The target was an HTH merR-type domain-containing protein, possibly a single domain of it.

Target sequence: MYTIGQVAKFLGVSRDTLKFYEEKELVKPKQNIENGYRKYNRFDIYDITTVNFYREMDIEIKKIQELRKSKSIEGIKSILEEKEQEVLEEIEYKKLLLKKLQIVKEDCEKIKQFLGEYTVKEMKPLEIKGEIEHFTAYDEYETLKENTDSLKKAVTLTSLRRVIRFNDEGILEDKFIIVRKVADFHQEIEGEILSHPKCMYTVIEDGRWSTGGKNTDHNVEASLRKAAIENGYELLGLAYINLLLTTYEDGLERVFLEMYVPIK

Starting binder sequence: DERIERLFRLLREAAEEARRDGESPRDQEYIRALLLVANAPNPGTVREIMREVARIFSELPPNSSSPNISKIRDLLSYAFWVLFRYL

Backbone model:
Amino acid sequence: MYTIGQVAKFLGVSRDTLKFYEEKELVKPKQNIENGYRKYNRFDIYDITTVNFYREMDIEIKKIQELRKSKSIEGIKSILEEKEQEVLEEIEYKKLLLKKLQIVKEDCEKIKQFLGEYTVKEMKPLEIKGEIEHFTAYDEYETLKENTDSLKKAVTLTSLRRVIRFNDEGILEDKFIIVRKVADFHQEIEGEILSHPKCMYTVIEDGRWSTGGKNTDHNVEASLRKAAIENGYELLGLAYINLLLTTYEDGLERVFLEMYVPIK
Amino acid sequence: DERIERLFRLLREAAEEARRDGESPRDQEYIRALLLVANAPNPGTVREIMREVARIFSELPPNSSSPNISKIRDLLSYAFWVLFRYL
């Protein structure tokens, strides 16, 4: 006969775990009449070891309780197949999350390299999923949201772009679109593809006027025109803006935006 | 969430400042609509809030000489960035 402390040490589990198993009726140790302490026998230890075996595979307590009522090998196999499918889905989600982390790390490098600097870059292909101006993209997004697995993938790989169209007289259109990177998706392309092989590219800091951050009170179109003249670029009257990162350095909110401005 | 609550506080503060400084009846109309969204007693889901913000943004002129309208457009564009992350 063993105490709860001896069993916990022997099996490498906490006393709280053993109490939880008792609460869930997965083990039923007797109490010592003299001191009221739990006493575990060989079969109690076997029951705990069996529970731990399934818990190490992340099998739910409820399923373990069901297993104890059934002696069917096929029933156990079915539970294991369900868990296998769950794990496969989690692996796929973790792969997408890893890619998103890598992208954000690259965005950090873009900020370090291009803040206040101008260069020429390709705007790589984006699939347009919808526009926010008239809620069309919102309705499509709601359909995706109803499917949990699709929603996780969609949220992870989609982003917003602000699209500004302008001419010599000023801004003609200013809207937001929902996009996803074509190269980052294995599924068939369903929507319009947006790409530009040659863009004036920069990173700017855009503080909000009420947060003590750097304010951008200037007309964006005029700033782009000035930069184009200074660098010898000819604009096509389009600008695509993406939020790279927000930081809170010393309590100051700092917003970093990248701009792709198609040029001839 | 604290970031969403801070965003609405900023929207309310900006709208109140613009309301005091409003230059035209059209500016006052947009400011009133923004205040209705920012002060809704039961704002609903993030999706519902984003729908209203998008409606107001779509009605604002893209090239306005009004300083208040320009500030509101900038703040609403930031609101899209924040709210979209919570969909």
């Amino acid at each position: 006969m063993y105490t709860i402390g001896q069993v916990a040490k022997f099996l490498g589990v906490s006393r709280d775990t053993l109490k939880f198993y008792e609460e869930k009726e997965l083990v039923k140790p007797k109490q010592n009449i003299e001191n009221g302490y739990r006493k575990y026998n060989r079969f109690d230890i076997y029951d705990i070891t069996t529970v731990n075996f399934y818990r190490e595979m992340d099998i739910e307590i409820k399923k373990i309780q069901e297993l104890r009522k059934s002696k069917s090998i096929e029933g156990i196999k079915s539970i294991l197949e369900e868990k296998e499918q769950e794990v496969l889905e989690e692996i796929e989600y973790k792969k997408l999350l890893l890619k998103k982390l890598q992208i954000v790390k690259e965005d950090c490098e873009k900020i370090k390299q291009f803040l206040g600097e101008y260069t020429v870059k390709e705007m790589k292909p984006l699939e347009i999923k919808g526009e926010i101006e008239h809620f069309t993209a919102y309705d499509e997004y709601e359909t995706l949201k109803e499917n949990t697995d699709s929603l996780k993938k969609a949220v992870t790989l989609t982003s917003l772009r602000r699209v500004i169209r302008f001419n010599d007289e000023g801004i003609l259109e200013d809207k937001f679109i929902i996009v996803r990177k074509v190269a980052d998706f294995h599924q068939e392309i369903e929507g319009e593809i947006l790409s530009h092989p040659k863009c004036m590219y920069t990173v700017i800091e855009d503080g909000r006027w009420s947060t003590g951050g750097k304010n951008t009170d200037h007309n964006v179109e005029a700033s782009l025109r000035k930069a184009a003249i200074e660098n010898g670029y000819e604009l096509l009257g389009l600008a695509y803006i993406n939020l790279l990162l927000t930081t809170y350095e010393d309590g100051l909110e700092r917003v970093f935006l990248e701009m792709y401005v198609p040029i001839k | 969430d604290e970031r969403i609550e801070r965003l609405f506080r900023l929207l309310r503060e900006a709208a109140e400042e613009a309301r005091r400084d409003g230059e035209s009846p059209r500016d006052q109309e947009y400011i009133r609509a923004l205040l209705l969204v920012a002060n809704a007693p039961n704002p609903g889901t993030v999706r519902e809030i984003m729908r209203e913000v998008a409606r107001i943004f779509s009605e604002l002129p893209p090239n306005s000489s009004s300083p208040n309208i320009s500030k509101i457009r900038d703040l609403l564009s930031y609101a899209f960035w924040v709210l979209f992350r919570y969909l």

All structures and binding effects described here were computed, and none were measured.

The first candidate changed Pro62 to Leu, in a binder loop where proline only grazed the target's Ile171, Leu172 and Asp174. The edit was predicted to stabilize the complex, and this became the parent sequence. Leucine settled against target Ile171 and Asp174, while the binder's neighboring Asn63 gained a hydrogen bond to the backbone of target Ile171. A longer, nonpolar side chain probably reached a surface that proline could not cover.

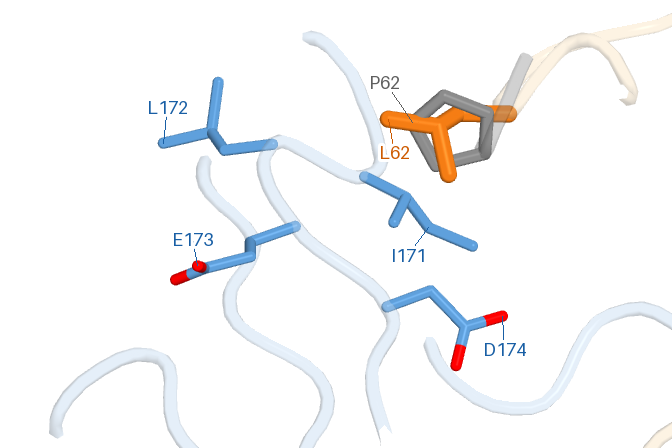
Pro62 to Leu, with the old side chain in gray, the new one in orange, and target Ile171, Leu172, Glu173 and Asp174 in blue. In every panel, a dashed line is a polar contact in that particular model; only those that persist from model to model count as bonds in the text.

Next came Leu75 to Trp, in the binder's fourth helix, where leucine rested on the target's Trp209. This was predicted to be harmful, and the parent sequence was kept. The binder could no longer be placed reliably, so there were no contacts to interpret, though the large indole ring may simply have lacked room.

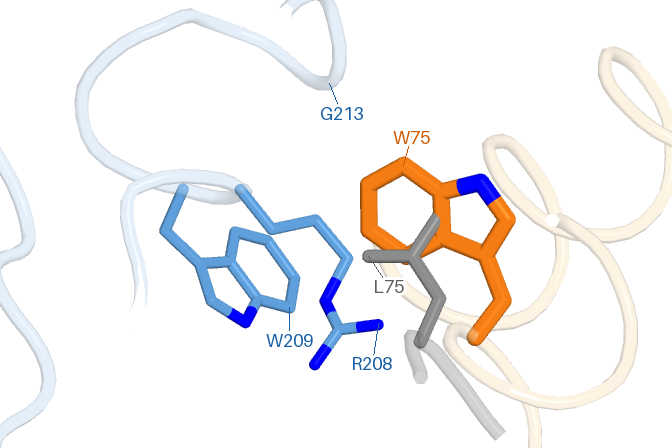
Leu75 to Trp, with target Arg208, Trp209 and Gly213.

The third candidate combined Arg47 to Pro, Met50 to Leu, Ser77 to Ile and Tyr78 to Arg. In the third helix, Arg47 had met target Tyr138 and Asp139, and Met50 had touched target Ile132 and Tyr138. In the fourth, Ser77 lay against target Arg162 and Phe176, while Tyr78 contacted target Trp209, Leu243 and Val255 and hydrogen-bonded to Thr246 and Glu253.

Together the edits were predicted to be helpful, and all were carried forward. Pro47 kept target Tyr138, Leu50 kept Ile132, and Ile77 kept the serine's partners. Arg78 lay along target Trp209 and formed a salt bridge with Asp206. Isoleucine plausibly suited the aromatic Phe176 better than serine had, but no edit could be credited individually.

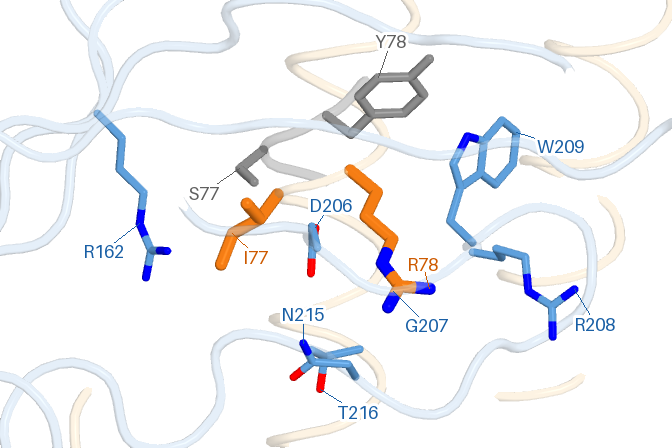
Tyr78 to Arg and Ser77 to Ile, with target residues including Arg162, Asp206, Arg208 and Trp209.

Arg3 to Gly, Leu10 to Trp, Ala54 to Glu and Phe84 to Met were tried together. In the first helix, Arg3 had bonded to target Tyr248 and Glu253, and Leu10 had touched target Trp209. Ala54 sat against target Glu133, and Phe84 against target Tyr138, Ser159 and Leu160. The set was predicted to destabilize the complex severely and was dropped. No dependable binding arrangement emerged. Losing the arginine's bonds or placing an acid beside target Glu133 could each have contributed.

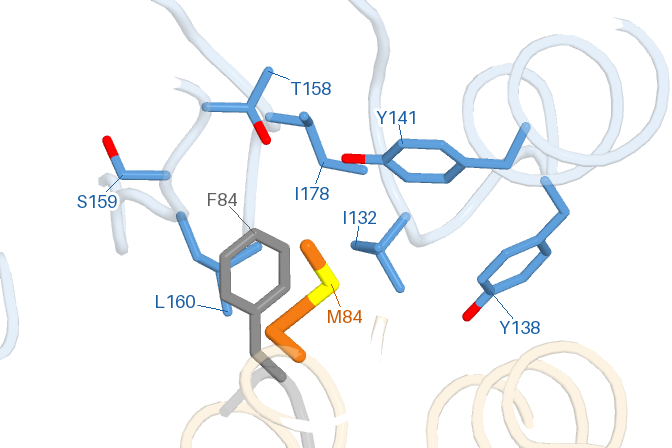
Phe84 to Met, with target residues including Tyr138, Ser159, Leu160 and Ile178.

The next candidate paired Ser58 to Lys with Phe80 to Ile. The serine, in the third helix, had hardly reached target Glu133, and the phenylalanine, in the fourth, had covered target Ile132 and Phe176. The pair was predicted to stabilize the complex and joined the parent sequence. Lys58 formed salt bridges with target Glu131 and Glu133, while Ile80 retained only Phe176. A positive charge on this acidic patch was a plausible benefit, although neither edit was tested alone.

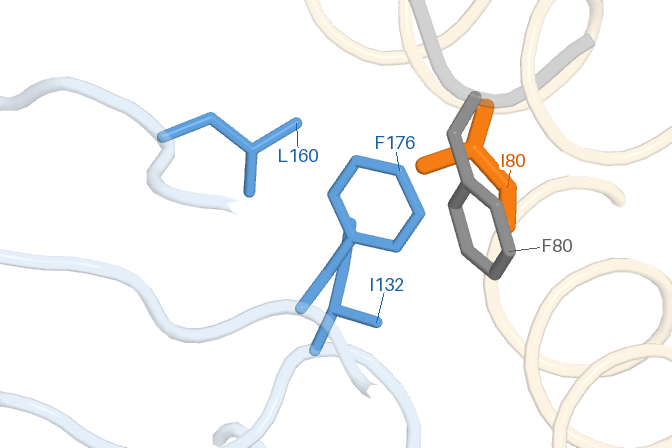
Phe80 to Ile, with target Ile132, Leu160 and Phe176.

Phe57 to Met and Phe84 to Leu replaced a ring in the third helix that touched target Asp174 and Phe176, and one in the fourth that touched target Ser159, Leu160 and Ile178. The predicted effect was harmful, so neither was retained. Met57 reached only target Phe176, and Leu84 only Leu160. The aliphatic side chains apparently covered less surface than the broad rings.

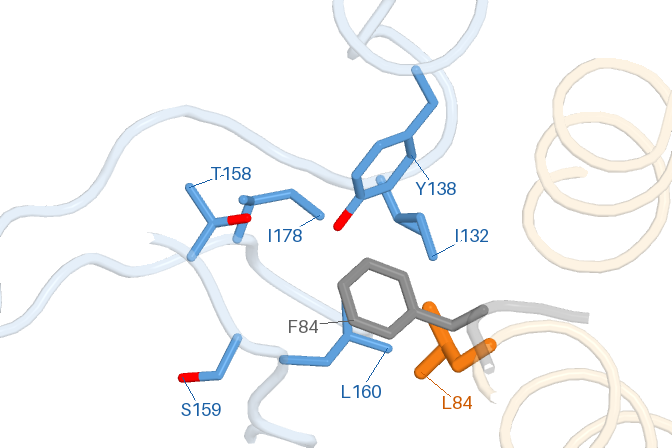
Phe84 to Leu, with target residues including Ser159, Leu160 and Ile178.

Another candidate made Phe57 to Tyr and Ser70 to His. Phe57 still lay on target Asp174 and Phe176, while Ser70, in the fourth helix, had no lasting partner on the target. These edits were predicted to be helpful and gave a new parent sequence. Tyr57 preserved the ring's contacts and added hydrogen bonds to target Arg162 and Asp174, and His70 met target His218. Either addition might have outweighed the loss of binder Arg73's salt bridge to target Asp174.

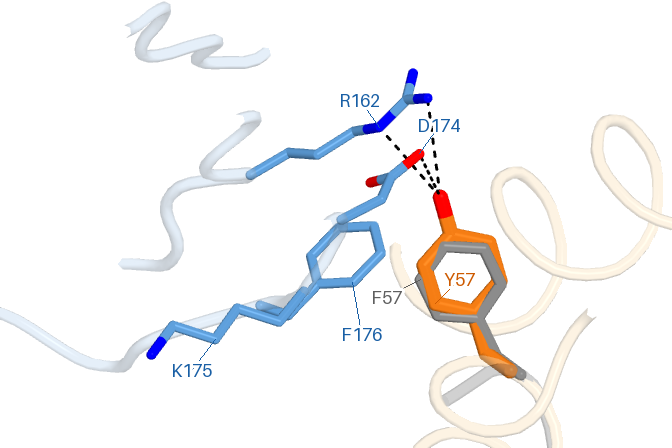
Phe57 to Tyr, with target Arg162, Asp174, Lys175 and Phe176.

Leu10 to Tyr was then tried alone, at a first-helix position that just brushed target Ser210. It was predicted to destabilize the complex and was set aside. Tyrosine only skimmed target Trp209 and Ser210, and binder Arg73 regained its salt bridge. The extra bulk added little contact, but nothing clearly explained the decline.

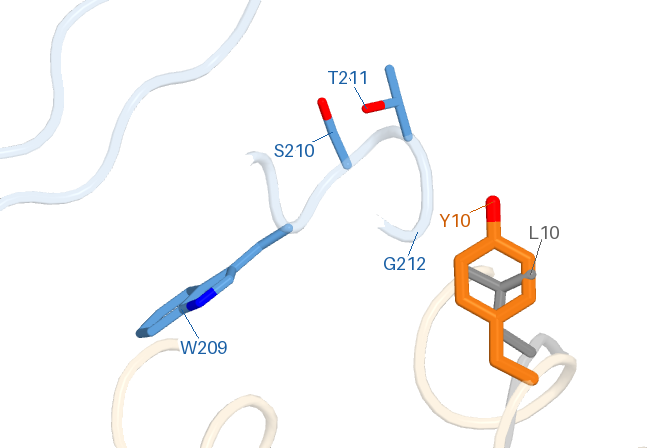
Leu10 to Tyr, with target Trp209, Ser210, Thr211 and Gly212.

Pro47 to Phe altered a third-helix residue that leaned on target Tyr138. The prediction was that this would be harmful, and proline stayed. Phenylalanine touched both target Tyr138 and Glu142, but the binder's distant Arg3 lost its hydrogen bond to target Tyr248. The larger side chain may have nudged the binder, or proline may have better suited the start of the helix.

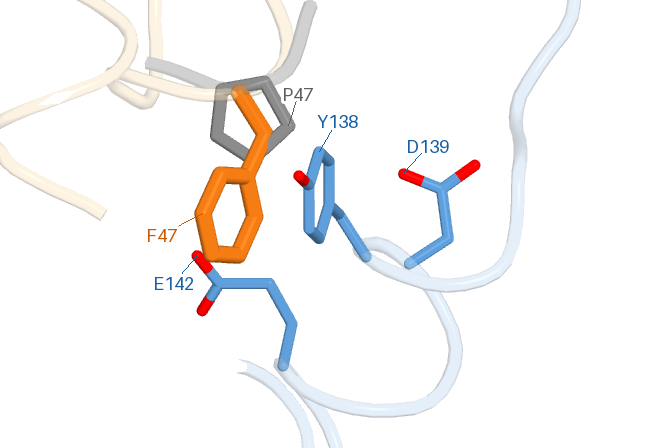
Pro47 to Phe, with target Tyr138, Asp139 and Glu142.

Thr45 to Ser, in a loop, and Lys71 to Glu, in the fourth helix, involved residues with no consistent target contact. Predicted to destabilize the complex, the candidate was discarded. Ser45 came only faintly into contact with target Glu142, as did Glu71 with target Asn215, and binder Ala54 slipped off target Glu133. These small shifts offered no clear explanation.

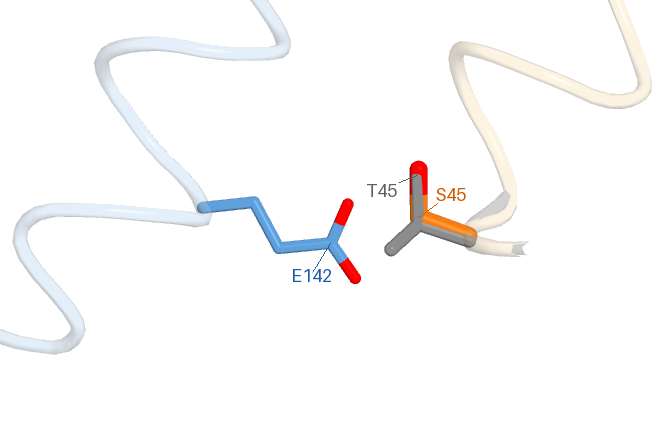
Thr45 to Ser, with target Glu142.

The following candidate carried Asn63 to Asp and Leu87 to Arg. Asn63 had nestled against target Gly170 and Ile171, hydrogen-bonding to the latter's backbone, and the terminal Leu87 had rested on target Tyr138. The combination was predicted to be harmful and went no further. Asp63 lost steady contact with the target, while Arg87 traded Tyr138 for hydrogen bonds to target Thr158 and the Val155 backbone. Aspartate lacks asparagine's side-chain hydrogen-bond donor, which could explain why it let go.

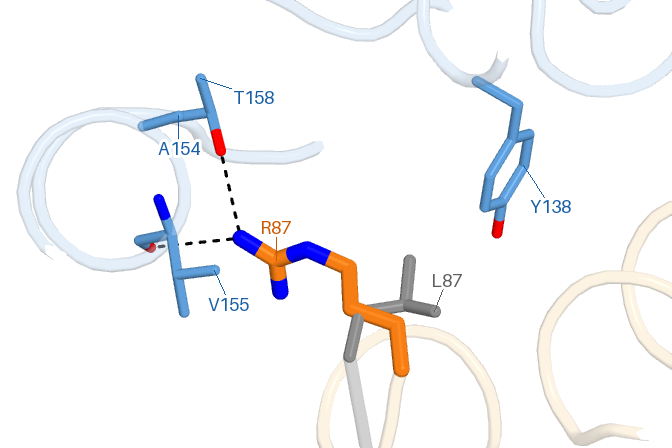
Leu87 to Arg, with target Tyr138, Ala154, Val155 and Thr158.

Leu7 to Asp, Leu10 to Phe, Leu50 to Val and Arg78 to Ala came next. Leu7 and Leu10 had been in marginal contact with target Trp209 and Ser210, respectively, and Leu50 had touched target Ile132. Arg78 by now lay on target Trp209 and hydrogen-bonded to the backbone of Arg208 and Trp209.

This candidate was predicted to be very harmful, leaving the parent sequence unchanged. Asp7 paired with target Arg208 but sat near the like-charged Glu253. Phe10 contacted target Trp209 and Ser210, and Val50 kept Ile132. Ala78 scarcely reached target Arg208. Stripping away the arginine's hold on this loop was a likely cost, though its share could not be separated.

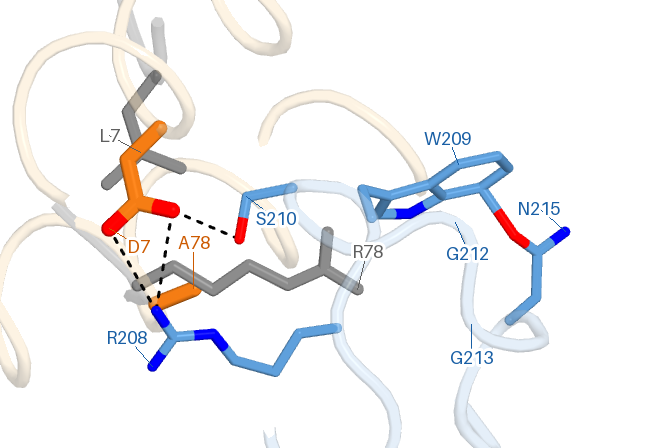
Arg78 to Ala and Leu7 to Asp, with target residues including Arg208, Trp209 and Ser210.

A further candidate combined Arg51 to Lys, Lys58 to Leu, Ile80 to Phe and Leu87 to Ala. Arg51, in the third helix, had stretched across target Glu133, His134 and Thr136 and paired with Asp139. Lys58 had bridged target Glu131 and Glu133, Ile80 had touched target Phe176, and Leu87 had met target Tyr138.

The edits were predicted to destabilize the complex greatly, and none were kept. The binder shifted on the target. Lys51 and Ala87 made only glancing contacts, and Leu58 touched target Glu133 with no charge to offer. Phe80 recovered target Ile132, but the lost salt bridges along the acidic patch probably mattered more.

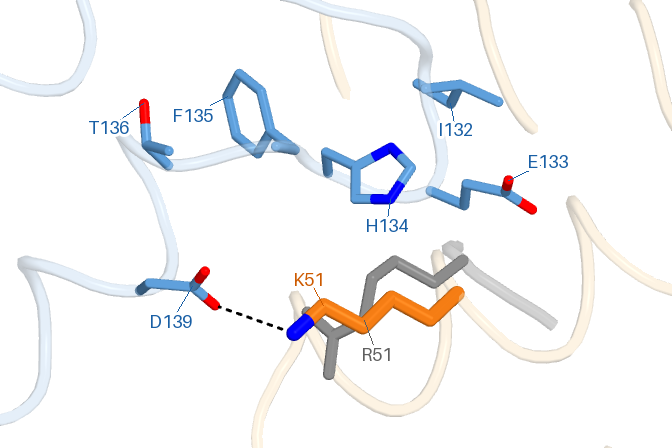
Arg51 to Lys, with target residues including Glu133, His134, Thr136 and Asp139.

Pro47 to Tyr, Asp74 to Arg, Ile77 to Asp and Arg78 to Tyr were also made as a group. Beforehand, Pro47 touched target Tyr138, Asp74 hydrogen-bonded to target Asn215, Ile77 lay on target Arg162 and Phe176, and Arg78 held the target's Arg208 and Trp209.

A harmful effect was predicted, so the parent sequence stood. Tyr47 added a hydrogen bond to the backbone of target Phe135, Arg74 paired with target Asp206, and Asp77 paired with target Arg162 but left Phe176. Tyr78 kept target Trp209 and exchanged the backbone bonds for one to Glu253. The new polar links may not have repaid the lost nonpolar contact and backbone bonds.

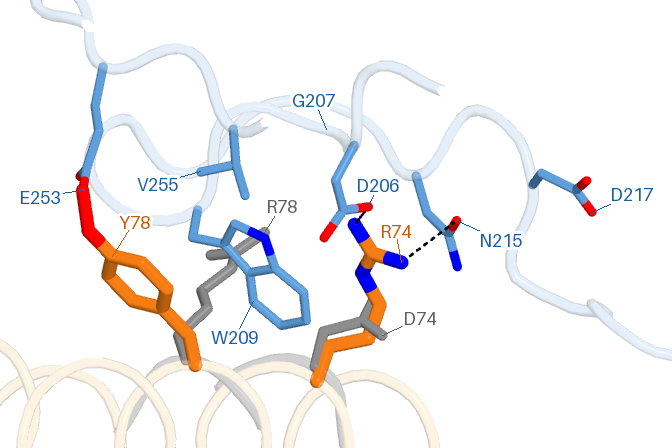
Arg78 to Tyr and Asp74 to Arg, with target residues including Asp206, Trp209, Asn215 and Glu253.

Arg6 to Glu and Leu7 to Ile changed first-helix residues that lightly brushed target Ser210 and Trp209, respectively. The pair was predicted to destabilize the complex and was not adopted. Glu6 moved against target Trp209, while Ile7 remained at its fringe. Elsewhere, binder Glu48 came close to target Asp139, a possible repulsion, but the local contacts did not account for the result.

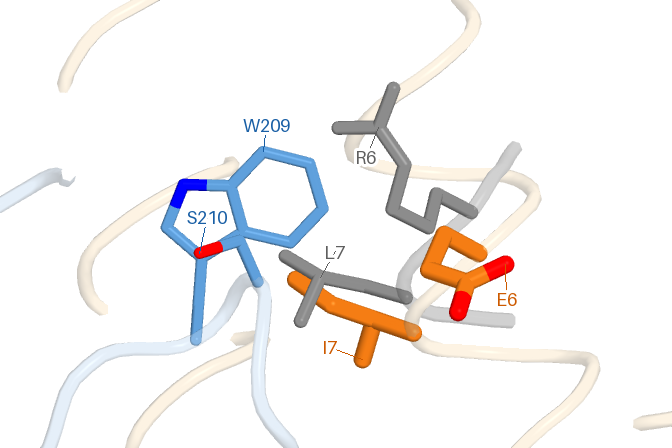
Arg6 to Glu and Leu7 to Ile, with target Trp209 and Ser210.

Pro47 to Glu, Ala54 to Gly, Tyr57 to His and Trp81 to Tyr made up another candidate. Pro47 had touched target Tyr138, Ala54 had fitted against target Ile132 and Glu133, and Tyr57 had bonded to target Arg162 and Asp174. Trp81, in the fourth helix, had spanned target Leu160, Phe176, Trp209, Asn242 and Leu243.

These edits were predicted to be harmful and were left out. Glu47 bonded to the backbone of target Ala137 and Tyr138 but approached the acidic Asp139. Gly54 made only slight contact, and His57 lacked the tyrosine's hydrogen bonds. Tyr81 lost target Asn242 while bonding to the Ile241 backbone. Charge repulsion and the smaller side chains could all have played a part.

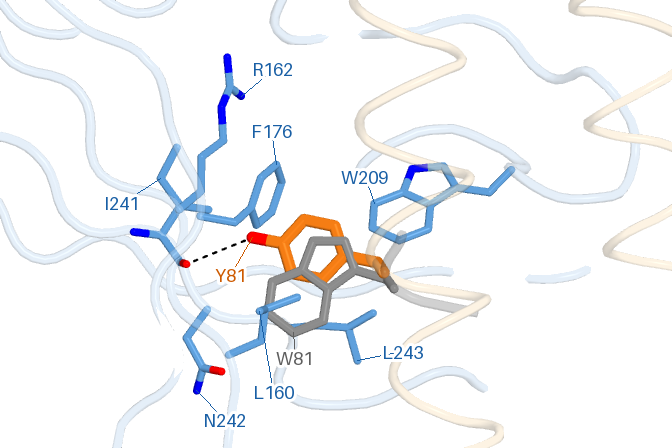
Trp81 to Tyr, with target residues including Leu160, Phe176, Trp209, Ile241 and Leu243.

The best design was therefore the seventh candidate, carrying Pro47, Leu50, Tyr57, Lys58, Leu62, His70, Ile77, Arg78 and Ile80. It was predicted to form a much more stable complex than the starting binder, and its interface was modelled with confidence.

Final binder sequence: DERIERLFRLLREAAEEARRDGESPRDQEYIRALLLVANAPNPGTVPEILREVARIYKELPLNSSSPNIHKIRDLLIRAIWVLFRYL

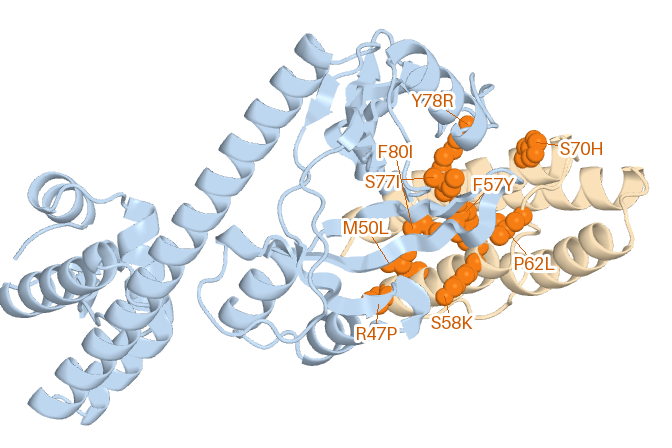
The whole final complex, with the target in pale blue, the binder in pale orange and the side chains that differ from the start as orange spheres.

For this target, the predictions favored a nonpolar center around its Leu160 and Phe176, covered by binder Ile77, Ile80 and the large rings of Trp81 and Phe84. At its edge, they favored a tyrosine at 57, able both to cover target Phe176 and to bond with Arg162 and Asp174. Positive side chains, Arg51 and Lys58, suited the target's acidic Glu131, Glu133 and Asp139, with compact Pro47, Leu50 and Ala54 along Ile132 and Tyr138. Leucine at 62 and asparagine at 63 held target Ile171, Arg78 held the Trp209 loop, and Arg3 reached target Tyr248.

The predictions disfavored bulky rings at binder positions 10, 47 and 75. They also argued against acids near the target's acidic patch and against shrinking the side chains at 57, 78, 81 and 84, although that evidence came from grouped edits. Extra contacts alone were no guarantee, since several candidates gained salt bridges and were still predicted to destabilize the complex.